Engineer: The target is a putative pterin-4-alpha-carbinolamine dehydratase from Bacteroidota.

Target sequence: MEKLTETQINESLKQLEGWAFDGETIHKSFKFNDFKETFSLMTQIAFECEDLNHHPNWENVYNNLTIKLNTHDADGITKKDFELADAIEKIIKNK

Starting minibinder: SNLNDKKGVRKLVKKLKAFRKALKEETSAKMLVKMVNKVFKQEEKELMKNATEEDVAWLAKITALIANRIKSPKLKKLSEEIKEVAEALLA

Computed backbone of the complex, before any changes:
């Protein structure tokens, strides 16, 4: 999987709302109504990670979920990171 | 509701423990198993201290969601048993 250039990353970010690149990861923080909703969504995201064989670095504190994506094998950002970000957004939109 | 029914609450907790054990056997999704074990262990403790309608209802819903997605007959049977105990507690 080919590492994306910063220009390519920035172009791809235009298609996502609220995601940012910090030089190492693309990331977004989500705030939900309560912990139970947050956990239920994380469960659905975990299934999608298995389907895509790609996993986030994430943190959950109550109703807050911070998701950070990169591709360790590429030492950077790849199309897999954007595919997972898009899948995550679809899960959350359809809750 | 029958939330002071300690026998019913203990039965729910036993079924949740069985669900967690079966989950580890029925899926290779290690991230999911770790998440469920951590959260369900804490919820089982809270149920024994102070069961709430919200917690009981949610546990029935989330176990059904997980069982349906994995499509495991064993997990589905356990989730249905959890739903039955939950409904009795919420009646």
């Amino acid at each position: 999987m080919e590492k994306l250039t910063e220009t390519q990353i920035n172009e791809s970010l235009k298609q996502l709302e609220g995601w940012a690149f910090d030089g190492e990861t693309i990331h977004k923080s989500f705030k939900f109504n309560d912990f139970k909703e947050t956990f239920s969504l994380m469960t659905q995201i975990a299934f999608e990670c298995e389907d895509l064989n790609h996993h986030p670095n994430w943190e959950n504190v109550y109703n807050n979920l911070t998701i950070k994506l990169n591709t360790h094998d590429a030492d950077g950002i790849t199309k897999k990171d954007f595919e997972l970000a898009d899948a995550i957004e679809k899960i959350i939109k359809n809750k | 509701s029958n939330l002071n029914d300690k026998k019913g609450v203990r039965k729910l907790v036993k079924k949740l423990k069985a669900f967690r054990k079966a989950l580890k056997e029925e899926t290779s999704a290690k991230m999911l198993v770790k998440m469920v074990n951590k959260v369900f262990k804490q919820e089982e403790k809270e149920l024994m201290k102070n069961a709430t309608e919200e917690d009981v209802a949610w546990l029935a819903k989330i176990t059904a969601l997980i069982a349906n997605r994995i499509k495991s007959p064993k997990l589905k049977k356990l989730s249905e048993e959890i739903k039955e105990v939950a409904e009795a507690l919420l009646a």

Analyst: Every structure and effect described here is a computed prediction, not a measurement.

Engineer: Would ordering the binder with leucine 32 to tyrosine and tryptophan 58 to alanine give me a better one?

Analyst: No, a far worse binder is predicted. Originally, Leu32 rests on the target's Thr43 and Phe47, while Trp58 lies against its Lys36 and Phe39 and hydrogen-bonds to its Ser40. The variant has no reliable placement on the target, and neither replacement can be blamed separately. Both are dropped.

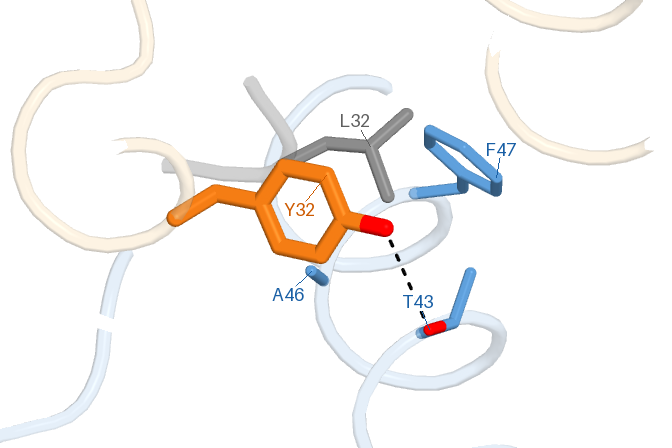
Leucine 32 to tyrosine, with the old side chain gray, the new one orange, and target Thr43, Ala46 and Phe47 blue. The close-ups each come from a single predicted structure, whose polar contacts are dashed; the discussion ignores those that don't recur across predictions.

Engineer: Classify alanine 29 to lysine with aspartate 55 to glutamate: enhancing, neutral or detrimental?

Analyst: Detrimental to predicted affinity, so neither stays. Lys29 adds target Phe47 to alanine's contact with target Glu50, and Glu55 preserves the salt bridge to target Lys36. Elsewhere, binder Leu32 leaves target Thr43, and binder Glu54 leaves target Lys36 and Asp34. The cost could come from either replacement.

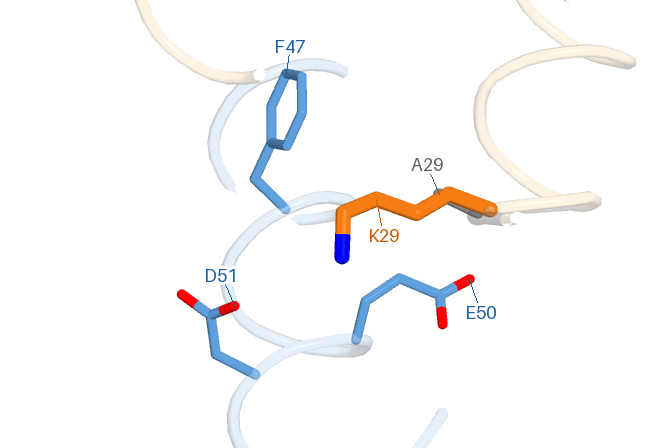
Alanine 29 to lysine, with target Phe47, Glu50 and Asp51.

Engineer: If the working design acquires only tryptophan 58 to glutamine, which way does binding move?

Analyst: Sharply downward in the prediction, so tryptophan stays. The binder again has no dependable bound position. Glutamine can form hydrogen bonds, but probably cannot replace the broad ring that helix 3 lays against target Lys36 and Phe39.

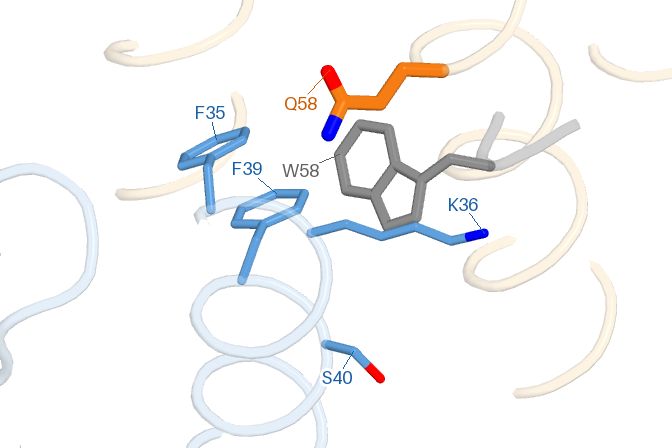
Tryptophan 58 to glutamine, with target Phe35, Lys36, Phe39 and Ser40.

Engineer: Does valine 9 to isoleucine improve binding, or is it a liability?

Analyst: Neither; it's predicted to be neutral. At this site in the binder's first helix, neither side chain makes lasting contact with the target. Valine stays.

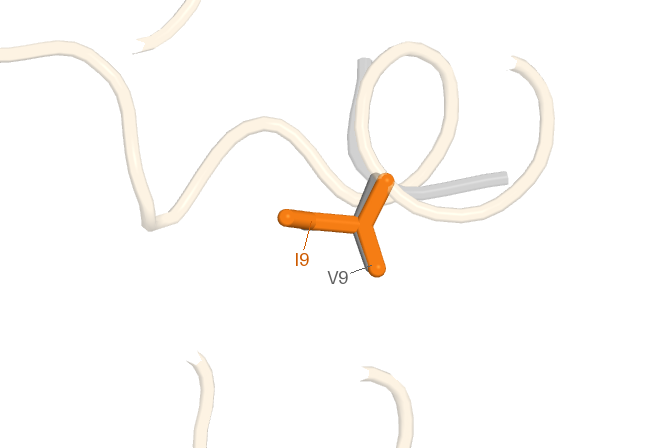
Valine 9 to isoleucine, with no target residue near enough to draw.

Engineer: How does binding shift, if at all, with alanine 29 to tyrosine?

Analyst: Predicted binding shifts upward, and Tyr29 joins the working design. From this binder loop, alanine reaches only target Glu50, while tyrosine also meets target Phe47. Covering that aromatic surface plausibly outweighs the contact lost between binder Ile62 and target Phe39.

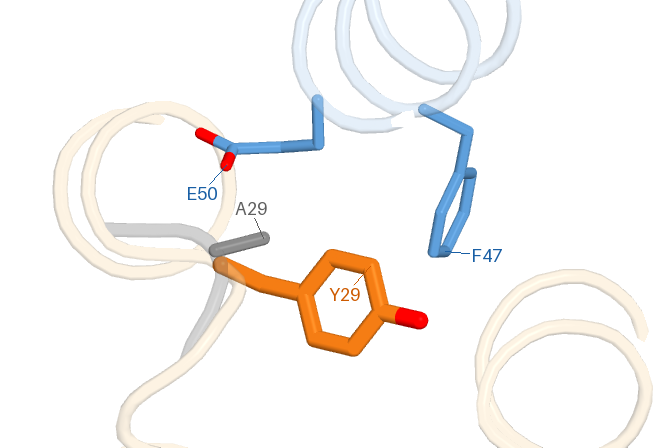
Alanine 29 to tyrosine, with target Phe47 and Glu50.

Engineer: With Tyr29 in place, rate tryptophan 58 to glutamine as positive, negative or null.

Analyst: Strongly negative for computed affinity. Glutamine still touches target Lys36, but loses tryptophan's contact with target Phe39 and its hydrogen bond to target Ser40. The improved loop apparently cannot compensate, so Trp58 remains.

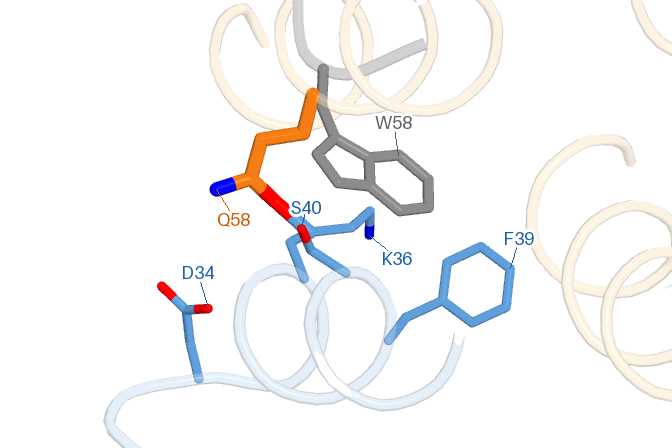
Tryptophan 58 to glutamine, with target Asp34, Lys36, Phe39 and Ser40.

Engineer: Would ordering tyrosine 29 to lysine give me a better binder than I have now?

Analyst: No, a worse one is expected, so tyrosine stays. Lysine reaches the same target residues, Phe47 and Glu50, but binder Leu32 loses target Thr43 and Ala46. A ring seems to suit this spot better than a flexible, charged chain, despite the nearby glutamate.

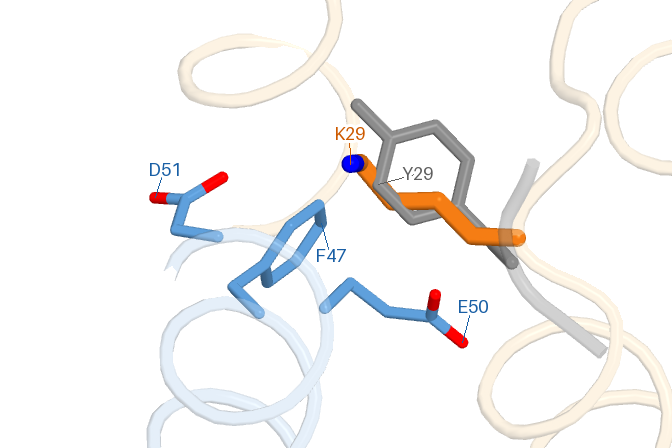
Tyrosine 29 to lysine, with target Phe47, Glu50 and Asp51.

Engineer: Is isoleucine 62 to glutamine enhancing, neutral or detrimental?

Analyst: Detrimental, as modelled, and it is dropped. Ile62, in binder helix 3, sits against target Ser40 and Thr43, whereas glutamine only grazes target Phe39 and Ser40. Binder Leu32 also loses target Ala46. A polar amide probably fits this surface less well than a hydrocarbon side chain.

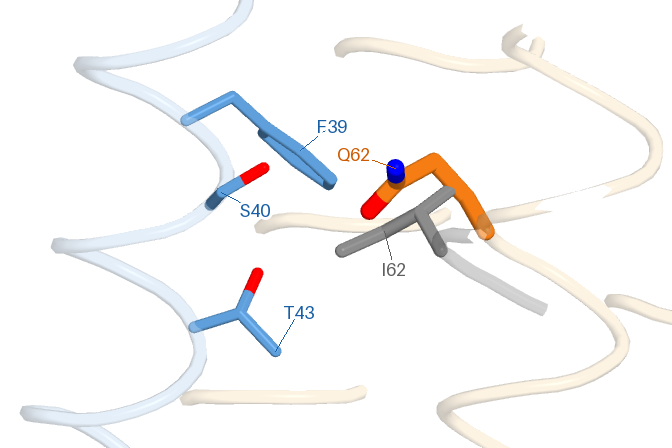
Isoleucine 62 to glutamine, with target Phe39, Ser40 and Thr43.

Engineer: Suppose the working design acquires tyrosine 29 to phenylalanine. Where does binding move?

Analyst: Probably nowhere; the prediction stays flat. Phenylalanine keeps target Phe47 and Glu50 and adds target Ala46. That suggests the ring matters more than the hydroxyl at this stage. Tyr29 is retained.

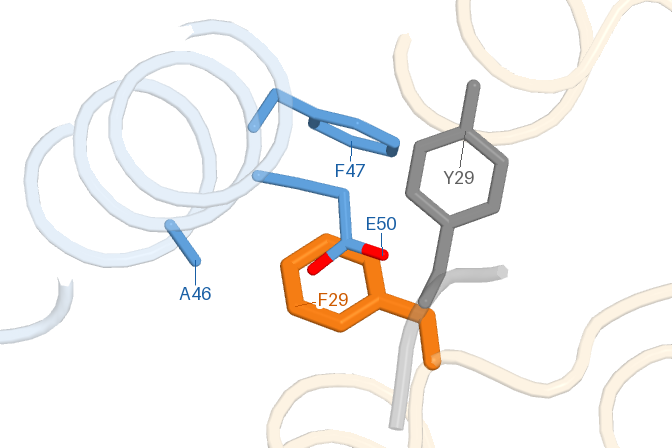
Tyrosine 29 to phenylalanine, with target Ala46, Phe47 and Glu50.

Engineer: Is isoleucine 70 to valine an improvement or a liability?

Analyst: Neither; computed binding is about the same. Both side chains reach target Phe47 from helix 3, so isoleucine's extra carbon looks dispensable. The working design keeps Ile70.

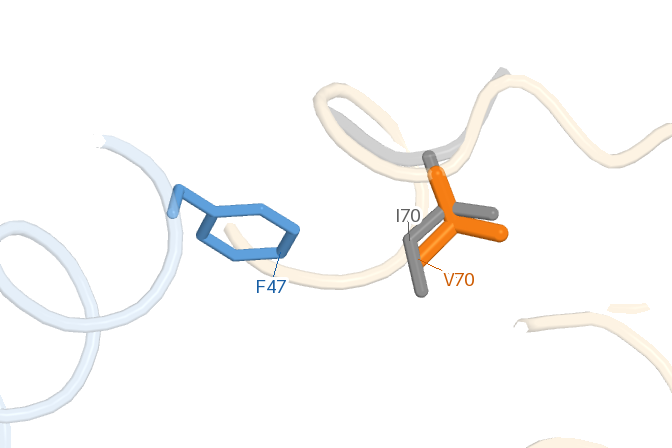
Isoleucine 70 to valine, with target Phe47.

Engineer: Can you tell me how binding shifts with leucine 32 to valine?

Analyst: It shifts far upward in the prediction, and Val32 is carried forward. This helix 2 residue keeps leucine's contacts with target Ala46 and Phe47 but gives up target Thr43. The backbones of binder Lys30 and Met31 now hydrogen-bond to target Glu50, and binder Tyr29 hydrogen-bonds to target Asp51.

The shorter side chain may let the start of the helix, where backbone NH groups lack partners, settle against the glutamate. That apparently outweighs binder Met31 losing target His55 and binder Ile62 losing target Thr43.

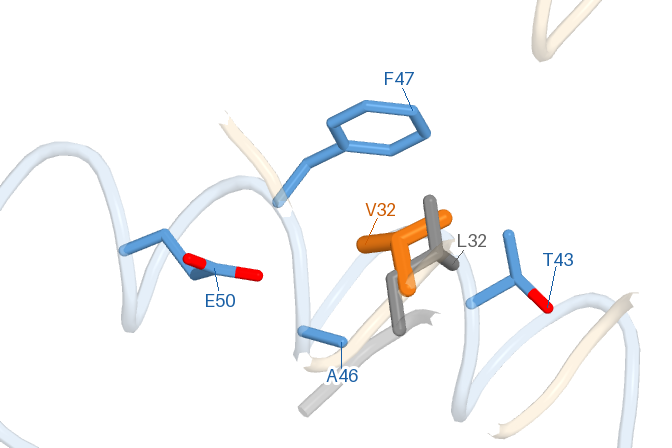
Leucine 32 to valine, with target Thr43, Ala46, Phe47 and Glu50.

Engineer: Rate isoleucine 62 to threonine as positive, negative or null.

Analyst: Negative for predicted affinity, so it isn't kept. Isoleucine now contacts target Phe39 and Ser40, while threonine merely brushes that serine. As with glutamine, a more polar side chain seems to sacrifice useful packing.

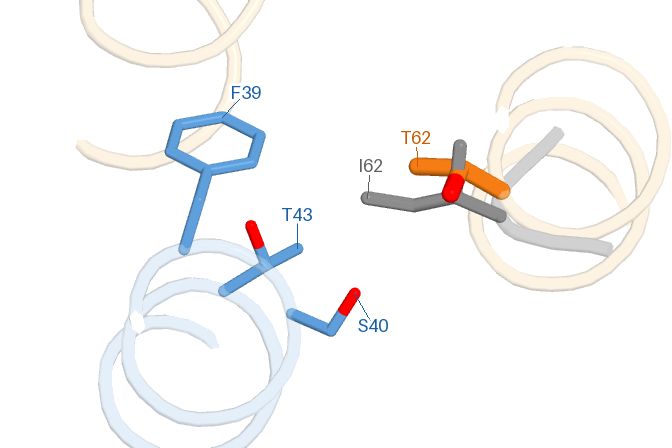
Isoleucine 62 to threonine, with target Phe39, Ser40 and Thr43.

Engineer: Would tryptophan 58 to tyrosine give me a better binder?

Analyst: No, the prediction is a worse binder. Tyrosine still leans on target Lys36, but loses target Phe39 and the hydrogen bonds to the target's Ser40 and Lys36 backbone. An aromatic ring alone appears insufficient; tryptophan's size and ring NH probably both count, and it stays.

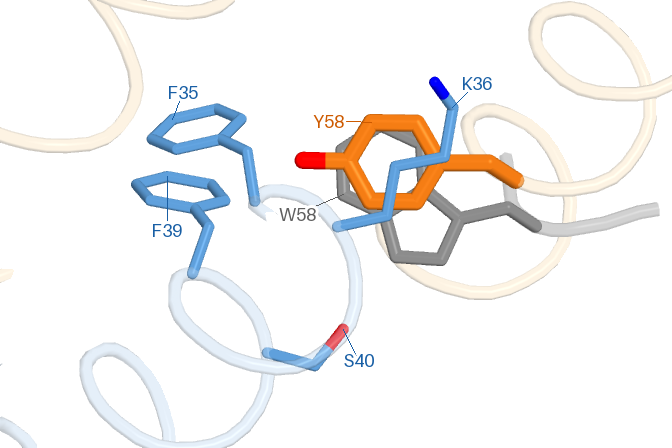
Tryptophan 58 to tyrosine, with target Phe35, Lys36, Phe39 and Ser40.

Engineer: Classify a round combining isoleucine 62 to leucine and leucine 65 to tyrosine.

Analyst: Enhancing for modelled affinity, and both enter the working design. Leu62 keeps target Phe39 and trades target Ser40 for Thr43. Tyr65 keeps target Gln44 and extends to target Phe47. Better nonpolar coverage along helix 3 is a plausible reason, but neither replacement can be credited alone.

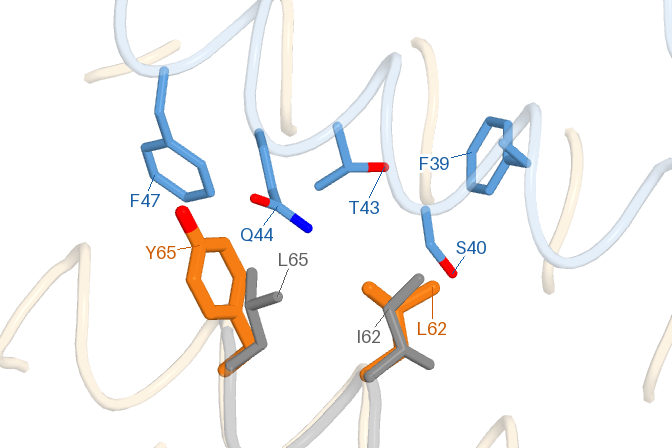
Isoleucine 62 to leucine and leucine 65 to tyrosine, with target Phe39, Ser40, Thr43, Gln44 and Phe47.

Engineer: If the working design acquires serine 28 to lysine, which direction does binding take?

Analyst: It is expected to stay flat, so serine remains. In this binder loop, serine has no stable target contact, and lysine only skims target Glu50. Opposite charges so loosely paired probably contribute little, and the small contact changes elsewhere bring no net gain.

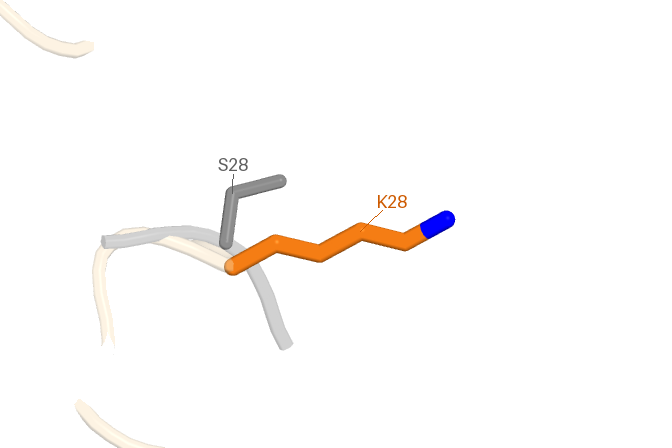
Serine 28 to lysine, with no target residue near enough to draw.

Engineer: Does aspartate 55 to glutamate alone improve binding, or is it a liability?

Analyst: Neither; it's neutral in the prediction, and Asp55 stays. Aspartate lies against target Lys36 and forms a salt bridge, while glutamate hardly meets it. That bridge therefore seems to contribute little in this design.

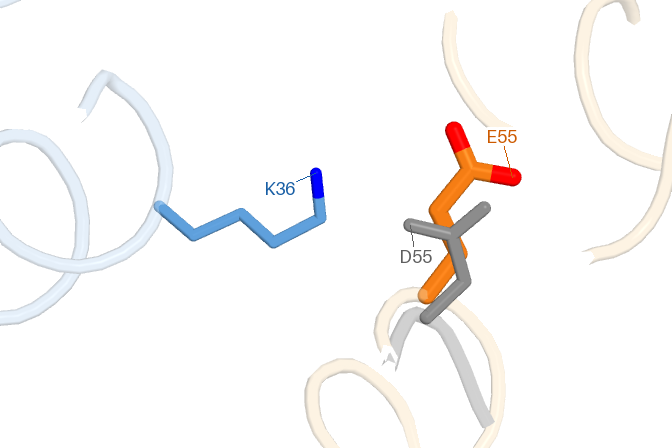
Aspartate 55 to glutamate, with target Lys36.

Engineer: Which design comes out best overall?

Analyst: The one combining alanine 29 to tyrosine, leucine 32 to valine, isoleucine 62 to leucine and leucine 65 to tyrosine. It is predicted to bind far better than the start, with a confidently modelled interface.

Final sequence: SNLNDKKGVRKLVKKLKAFRKALKEETSYKMVVKMVNKVFKQEEKELMKNATEEDVAWLAKLTAYIANRIKSPKLKKLSEEIKEVAEALLA

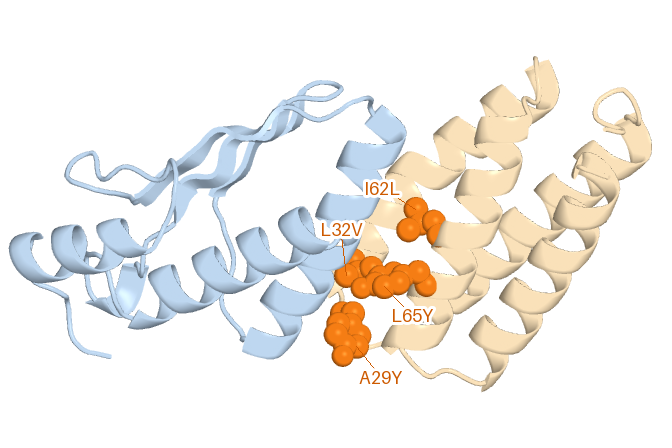
The final complex, with the target pale blue, the binder pale orange and side chains that differ from the start as orange spheres.

Engineer: What does this target want from a binder?

Analyst: The predictions favor nonpolar coverage of the target's helical face around Phe39, Thr43, Ala46 and Phe47, with hydrogen bonds at either end. On the binder, that means tryptophan at 58 beside target Lys36 and Ser40, an aromatic ring at 29, and compact valine at 32, which seems to help the backbone reach target Glu50. Position 62 does best when hydrophobic, with Leu62 and Tyr65 favored as a pair, and position 70 accepts isoleucine or valine.

Binder Met31, Met35, Val36, Val39 and Ile66 add packing, and binder Arg69 forms a salt bridge with target Asp51, though no round tests them. The predictions argue against glutamine or tyrosine at 58, polar residues at 62 and lysine at 29.